Target, a PH domain-containing protein from Salinicoccus: MDKNRHLYDLKEHILSENEAIGPELIGTIEFESDGRYIFQGSLVPTTDRLFVNIESTDGELQYHQLDYTDISLVTVENRPLSGRIVHFWIGKKVEVSMNVTHEKNLKKFLEFYRKHRARALKYDNYIFEKARGI

Starting design, a 67-residue minibinder: VIARIKLEDEFLKAIVEDDNGNETTYLFLLDEEDFDDEDNFVDKYKELVIEVLENLGYKDVKVEIVN

The two are predicted to dock like this:
């Protein structure tokens, strides 16, 4: 049960009934908050949101989420010798970065992410237009 | 710094070369609606690349469109 424990917890305790899990990225996650924090963890996109799952120093799993509509841009940085870093921008700053350990899922992750972010943006626009029109 | 940009599938690819000839590649994941508006590609994407690279710490960003 230790393997894929975060996916089990998401599905059984956190996700909505019809919310599906997409391709995950595993690696080193950096947060830009009141300092720079670095954790081992995963990015798990779902049909509704992006989970940032980290392993704390005591081995506990923490499940953070980002709304797709709050993310302004995703960039992938390739440097010589540095590998691939995925940056998630909120406003004009990088708030979350991941150094991807295994790149095999990266393309599938980005495709899933963009598809469901686009759906989330269309839903927000629909709701906004309906409220404003009435 | 000079950033050479082009559209590549669903990404905007930007190649940034430093003074030593080292290249860093950035892929910008574009929204689907941006793909539908080819006529404004040049101005919109140049502004985006400049803003992003400046926020990453690059100085004097010049953008060149490549095919």
């Amino acid at each position: 049960m230790d393997k894929n424990r975060h996916l089990y917890d998401l599905k059984e305790h956190i996700l909505s009934e019809n919310e599906a899990i997409g391709p995950e990225l595993i690696g080193t996650i950096e947060f830009e908050s009141d300092g720079r924090y670095i954790f081992q963890g995963s990015l798990v996109p779902t049909t509704d949101r992006l989970f940032v799952n980290i392993e704390s120093t005591d081995g506990e799993l923490q499940y953070h989420q980002l709304d797709y509509t709050d993310i302004s841009l995703v960039t992938v940085e390739n440097r010589p010798l540095s590998g691939r870093i995925v940056h998630f921008w909120i406003g004009k700053k990088v708030e979350v970065s991941m150094n991807v350990t295994h790149e095999k899922n990266l393309k599938k992750f980005l495709e899933f992410y963009r598809k469901h972010r686009a759906r989330a943006l269309k839903y927000d626009n629909y709701i906004f237009e309906k409220a404003r029109g009435i | 710094v000079i950033a050479r940009i082009k559209l590549e599938d669903e990404f905007l690819k930007a190649i940034v070369e430093d003074d030593n000839g080292n290249e860093t590649t950035y892929l910008f994941l574009l929204d689907e609606e941006d793909f539908d508006d080819e006529d404004n590609f040049v101005d919109k994407y140049k502004e985006l690349v400049i803003e992003v690279l400046e926020n990453l710490g690059y100085k004097d960003v010049k953008v060149e469109i490549v095919n």

The site comprised an exposed target strand (L73 to R79), the adjoining sheet surface around W89 and K92, and a helix bearing L110, Y113, R114 and R117. The binder's third strand paired with the exposed strand, its T25, L27 and L29 forming backbone hydrogen bonds with target N78, V76 and V74. The binder's helix lay against target W89 and K92.

All structures were modelled, and every effect on binding described here came from a computed interface score rather than an experiment.

## Variant 1: T24S, L30Q

With T24S and L30Q, predicted binding was reduced relative to the starting design. On the third strand, T24 had rested against target E77 and R79, whereas the smaller serine only grazed N78. Loop residue Q30 gained a backbone hydrogen bond to target R114, but binder L56 lost contact with target W89. The lost packing may have outweighed the gains.

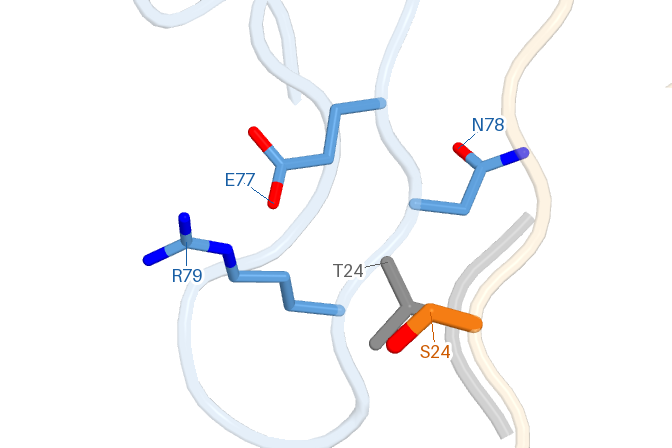
T24S near target E77, N78 and R79, with the old side chain in gray, the new one in orange and target residues in blue. These views use one predicted model apiece and draw its polar contacts as dashes; some don't hold up in repeat predictions, and the text doesn't count them.

## Variant 2: L27Y, E51L

The L27Y and E51L variant scored level with the starting design, which was retained. Tyrosine preserved both the backbone bond and the packing with target V76. In the helix, L51 still touched target K92 but could not form a salt bridge. A new contact between binder L48 and target L73 may have helped compensate.

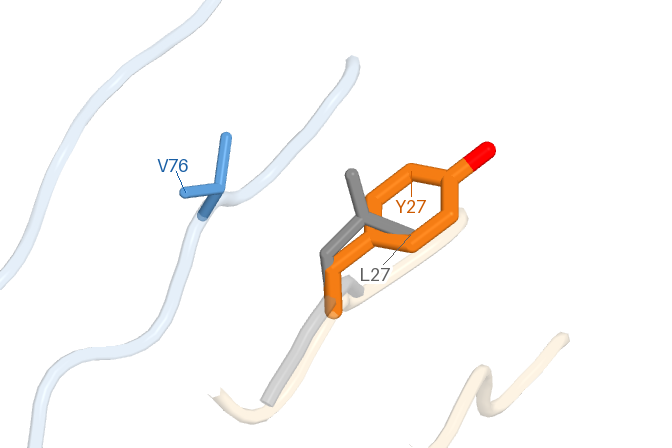
L27Y beside target V76.

## Variant 3: E10V, Y26N

E10V and Y26N improved predicted binding, and both were carried forward in the new running best. Loop residue V10 stayed against target R114 without the earlier hydrogen bond, and N26 remained against target E77. The benefit may have been indirect: binder L56 now reached target H87, and binder Y58 hydrogen-bonded to E77.

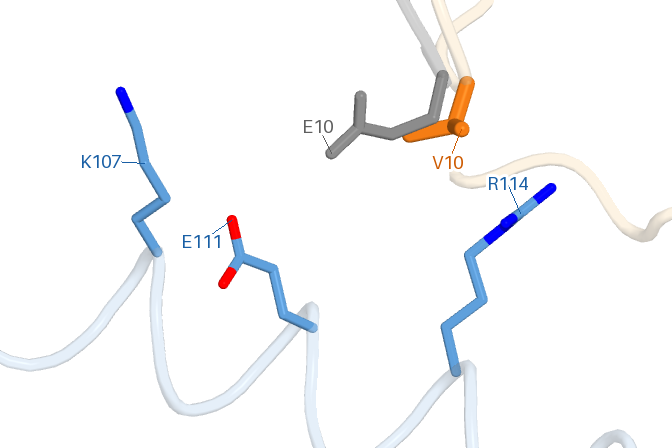
E10V with target K107, E111 and R114.

## Variant 4: N26V, L56W

Combining N26V with L56W gave a design expected to be a much weaker binder than the running best. Position 26 shifted from target E77 to T75, and binder Y58 lost its bond to E77. Tryptophan contacted target H87 and W89 as leucine had, so any cost of its bulk was not evident from the contacts.

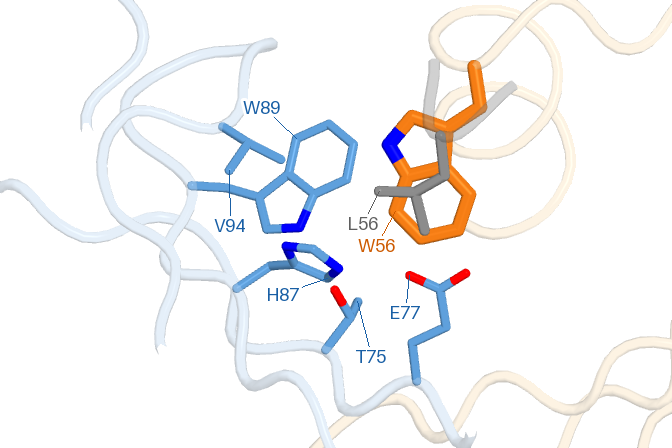
L56W among target T75, E77, H87, W89 and V94.

## Variant 5: F28H, L56Y

F28H with L56Y scored far below the running best. Neither new side chain could be placed reliably. Previously, F28 had covered target L73 and T75, and L56 had met target H87 and W89. Both edits added polar groups at packing positions, a plausible but unconfirmed cause.

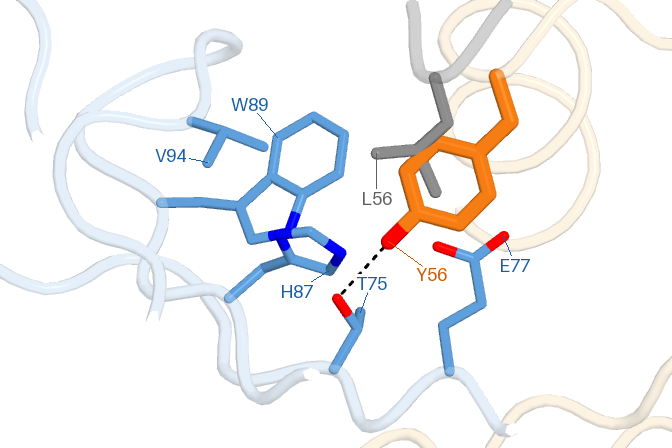
L56Y with target T75, H87, W89 and V94.

## Variant 6: E51V, L56K

Predicted binding fell with the helix edits E51V and L56K. V51 gave up the salt bridge to target K92, while K56 traded packing against target H87 and W89 for a salt bridge to E77. The backbone bond between binder T25 and target N78 also disappeared. The new charge pair apparently did not repay these losses.

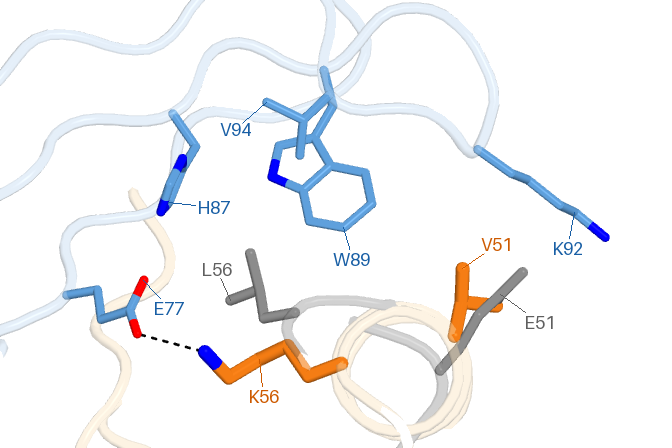
L56K and E51V near target E77, H87, W89 and K92.

## Variant 7: L27I, F28G

L27I and F28G greatly reduced predicted binding. The backbone bonds to target V76 and N78 moved from binder positions 27 and 25 to 28 and 26, and the bond from L29 to target V74 was lost. This suggested that the strand pairing had slipped by one residue. Glycine, a poor strand former, also removed the ring that had covered target L73 and T75.

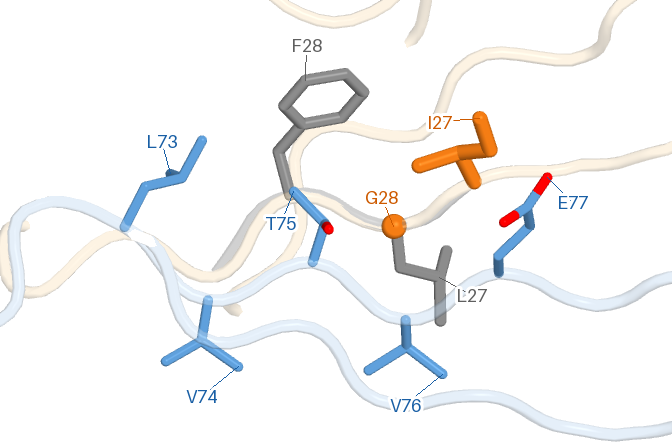
L27I and F28G along target L73 to E77.

## Variant 8: V10Q, E51W, L56I

The variant carrying V10Q, E51W and L56I was expected to be a far weaker binder. Q10 kept contact with target R114. W51 lay against target W89 and K92 but lacked the salt bridge, and I56 left target H87 and W89, only brushing E77. The contacts therefore pointed to the helix edits, although neither was isolated.

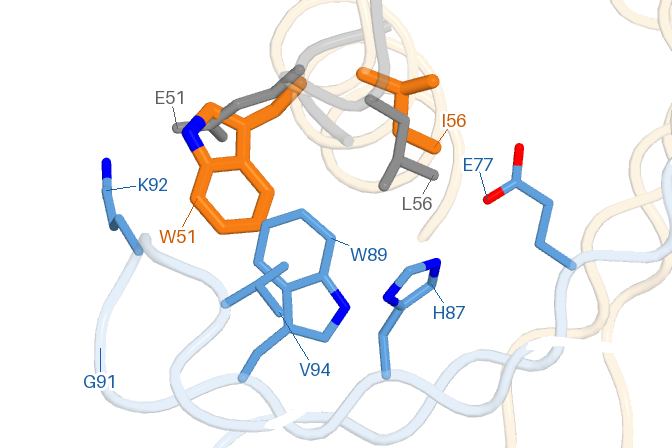
E51W and L56I with target E77, H87, W89 and K92.

## Variant 9: F28W, L48I, L56N

Together, F28W, L48I and L56N scored far below the running best. The original residues had faced the target sheet, F28 at L73 and T75, L48 marginally at L73, and L56 at H87 and W89. The modelled arrangement of their replacements was too uncertain to explain the result.

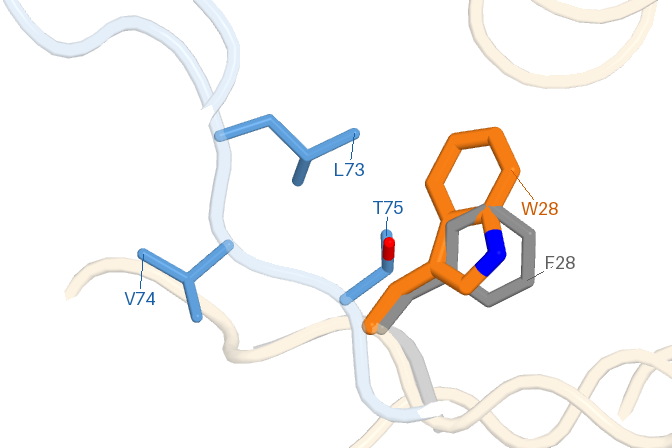
F28W beside target L73, V74 and T75.

## Variant 10: F11L, D31N

Predicted binding was reduced by F11L and D31N. On the second strand, the smaller L11 no longer reached target L110. Loop residue N31 replaced the salt bridge to target R117 with hydrogen bonds to R117 and the S72 backbone. Binder L29 and E33 took over the L110 contact and the salt bridge, respectively, apparently without fully compensating.

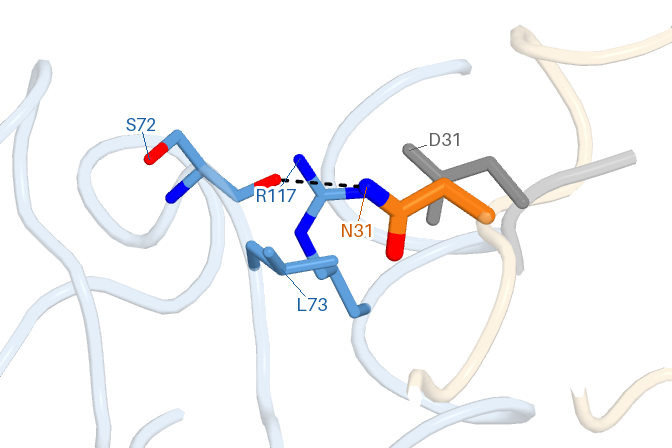
D31N near target S72, L73 and R117.

## Variant 11: N26K, L27A

N26K and L27A yielded a design expected to be a weaker binder. K26 formed a salt bridge with target E77, and A27 kept both interactions with target V76, though alanine offers less surface to bury. Losses elsewhere may have contributed, including the bond from binder T25 to target N78 and the packing of binder L56 against target H87.

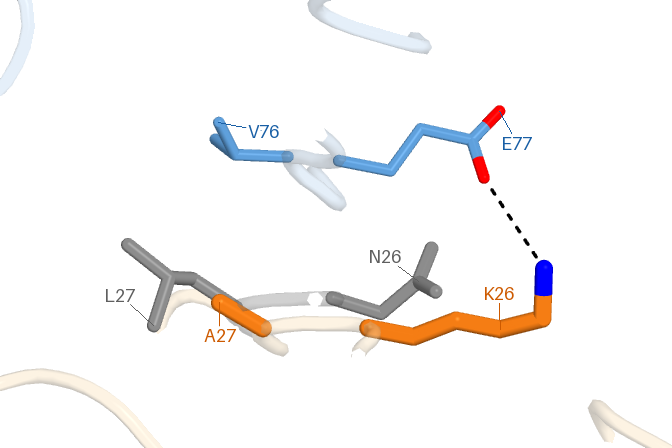
L27A and N26K beside target V76 and E77.

## Variant 12: N26K, L30E

Pairing N26K with L30E sharply reduced predicted binding. In the running best, N26 touched target E77 and the L30 backbone hydrogen-bonded to target R114. Although each new charge was opposite to that of its target neighbour, no dependable geometry emerged, and the cause remained unresolved.

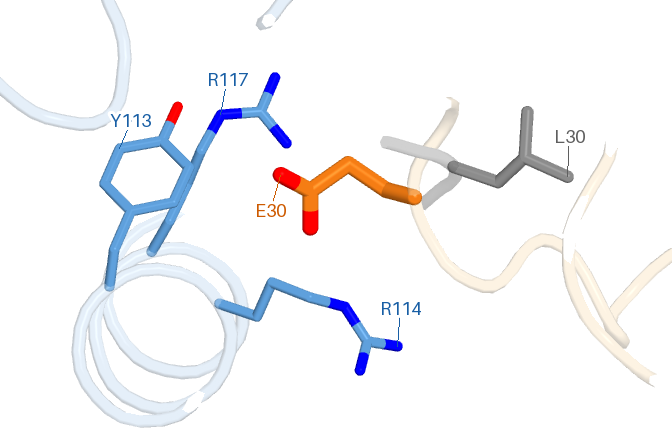
L30E with target Y113, R114 and R117.

## Variant 13: L29A, D31A

The L29A and D31A variant scored far below the running best. L29 had bridged the target's strand and helix by contacting V74, Y113 and R114, while D31 had paired with target R117. The alanines could not be located with confidence, but removing both a hydrophobic anchor and a charge probably loosened this end of the interface.

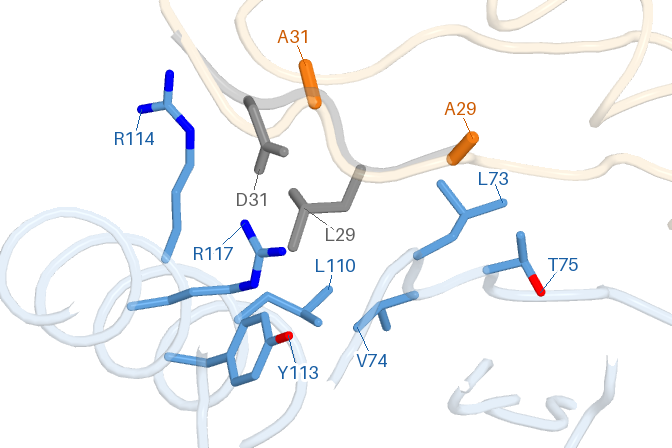
L29A and D31A among target V74, L110, Y113, R114 and R117.

## Variant 14: D31E, L48V, L56I

With D31E, L48V and L56I, predicted binding was greatly reduced. E31 kept the salt bridge to target R117 and added a backbone bond to R114, and V48 met target L73. However, I56 again lost target H87 and W89, and binder Y58 lost its bond to target E77. Isoleucine, which branches nearer the backbone than leucine, may have had the wrong shape here.

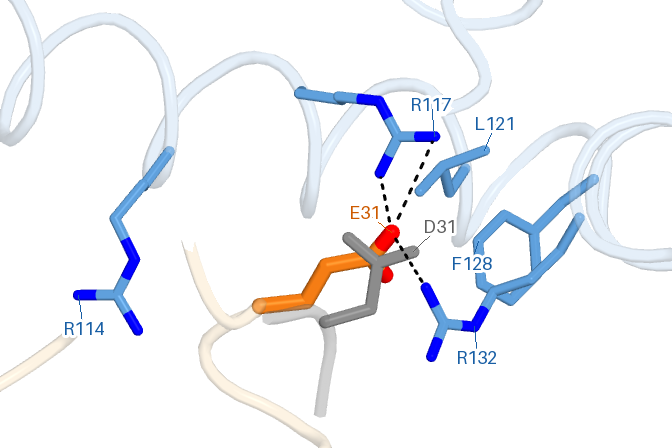
D31E near target R114, R117 and L121.

## Variant 15: L48M, V52L

The helix edits L48M and V52L produced a design expected to be a much weaker binder. M48 lost only a marginal contact with target L73, while L52 retained target W89 and also reached L73. These contacts did not account for so large a drop.

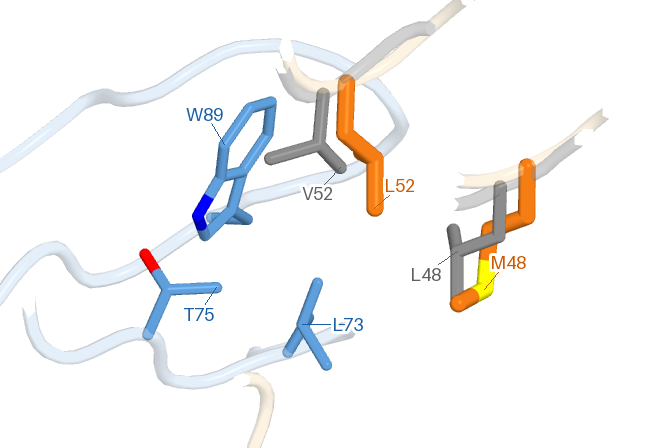
V52L and L48M with target L73, T75 and W89.

## Variant 16: T24V, N26Y, L56F

The combination of T24V, N26Y and L56F scored above the running best and replaced it. V24 stayed against target R79, and the restored Y26 hydrogen-bonded to target E77 in place of binder Y58. F56 kept target H87 and W89 and extended to V94, suggesting that a nonpolar ring suited this largely aromatic patch. Binder D18 also gained a salt bridge to R79, and no single edit could be credited.

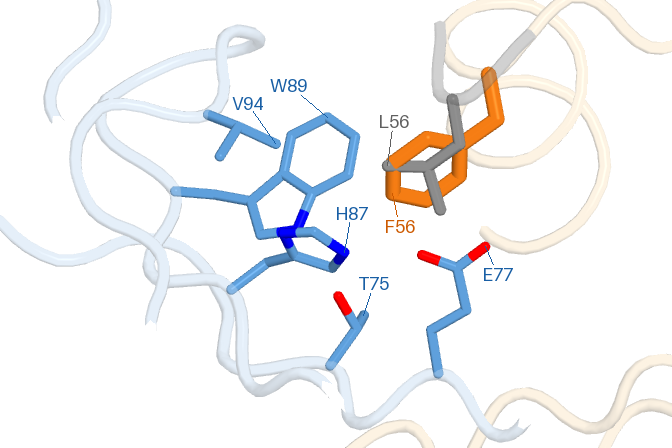
L56F among target H87, W89 and V94.

## Variant 17: L29Q, F56Y

L29Q and F56Y lowered predicted binding. Q29 kept its backbone bond to target V74 and added a hydrogen bond to the L110 backbone, but no longer packed against V74 or Y113. Y56 bonded to target T75 and lost V94. At both positions, the added hydrogen bond seemed a poor exchange for nonpolar contact.

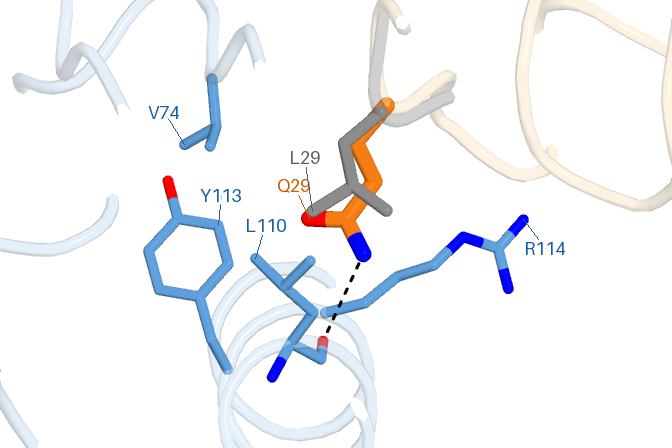
L29Q with target V74, L110, Y113 and R114.

## Variant 18: L27F, I65K

Predicted binding improved with L27F and I65K, and both edits were kept. F27 preserved the backbone bond and packing with target V76, possibly burying more surface. K65, on the fourth strand, made no persistent target contact, like the isoleucine before it. Binder D31 and E32 gained contacts with target R114, while Y26 lost its hydrogen bond to target E77. The contributions of the two edits could not be separated.

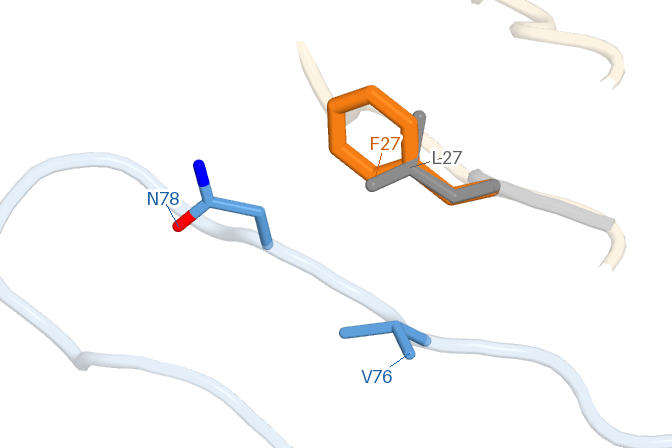
L27F beside target V76 and N78.

## The final design and the target's preferences

Variant 18 was the best design overall: VIARIKLEDVFLKAIVEDDNGNEVTYFFLLDEEDFDDEDNFVDKYKELVIEVLENFGYKDVKVEKVN

It differed from the start by E10V, T24V, L27F, L56F and I65K, scored far above it, and had a confidently modelled interface.

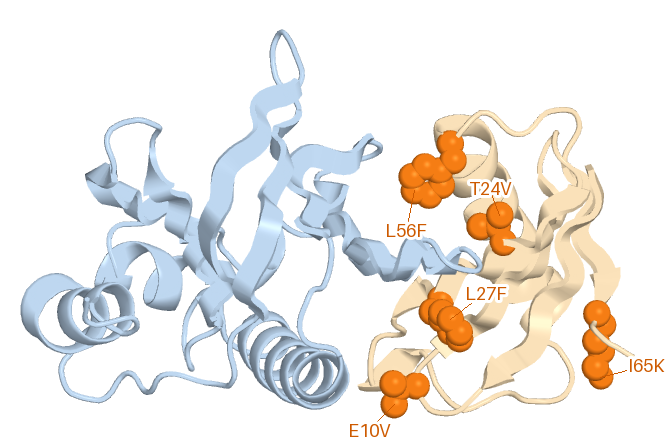
The final complex, with the target in pale blue, the binder in pale orange and side chains that differ from the start as orange spheres.

The predictions favored a binder strand held in register, with positions 25, 27 and 29 bonded through the backbone to target N78, V76 and V74. Nonpolar side chains accompanied this pairing: F27 on target V76, F28 on L73 and T75, and L29 between V74 and the target helix. On the binder's helix, the favored set was V52 and N55 against target W89, with phenylalanine at 56 spanning H87, W89 and V94. Leucine also served at 56. Around this core, the acidic binder residues D18, D31, E32 and E51 paired with target R79, R117, R114 and K92, although the last pair was lost in one variant without a net cost.

Because edits always came in groups, the cautions apply to combinations. The predictions disfavored designs that shrank F11, F28 or L29, made position 28 or 29 more polar, altered L48 or V52, placed lysine at 26, or put isoleucine, tryptophan, tyrosine, lysine or asparagine at 56. Overall, they favored preserving strand pairing and well-fitted nonpolar packing over adding hydrogen bonds or salt bridges at their expense.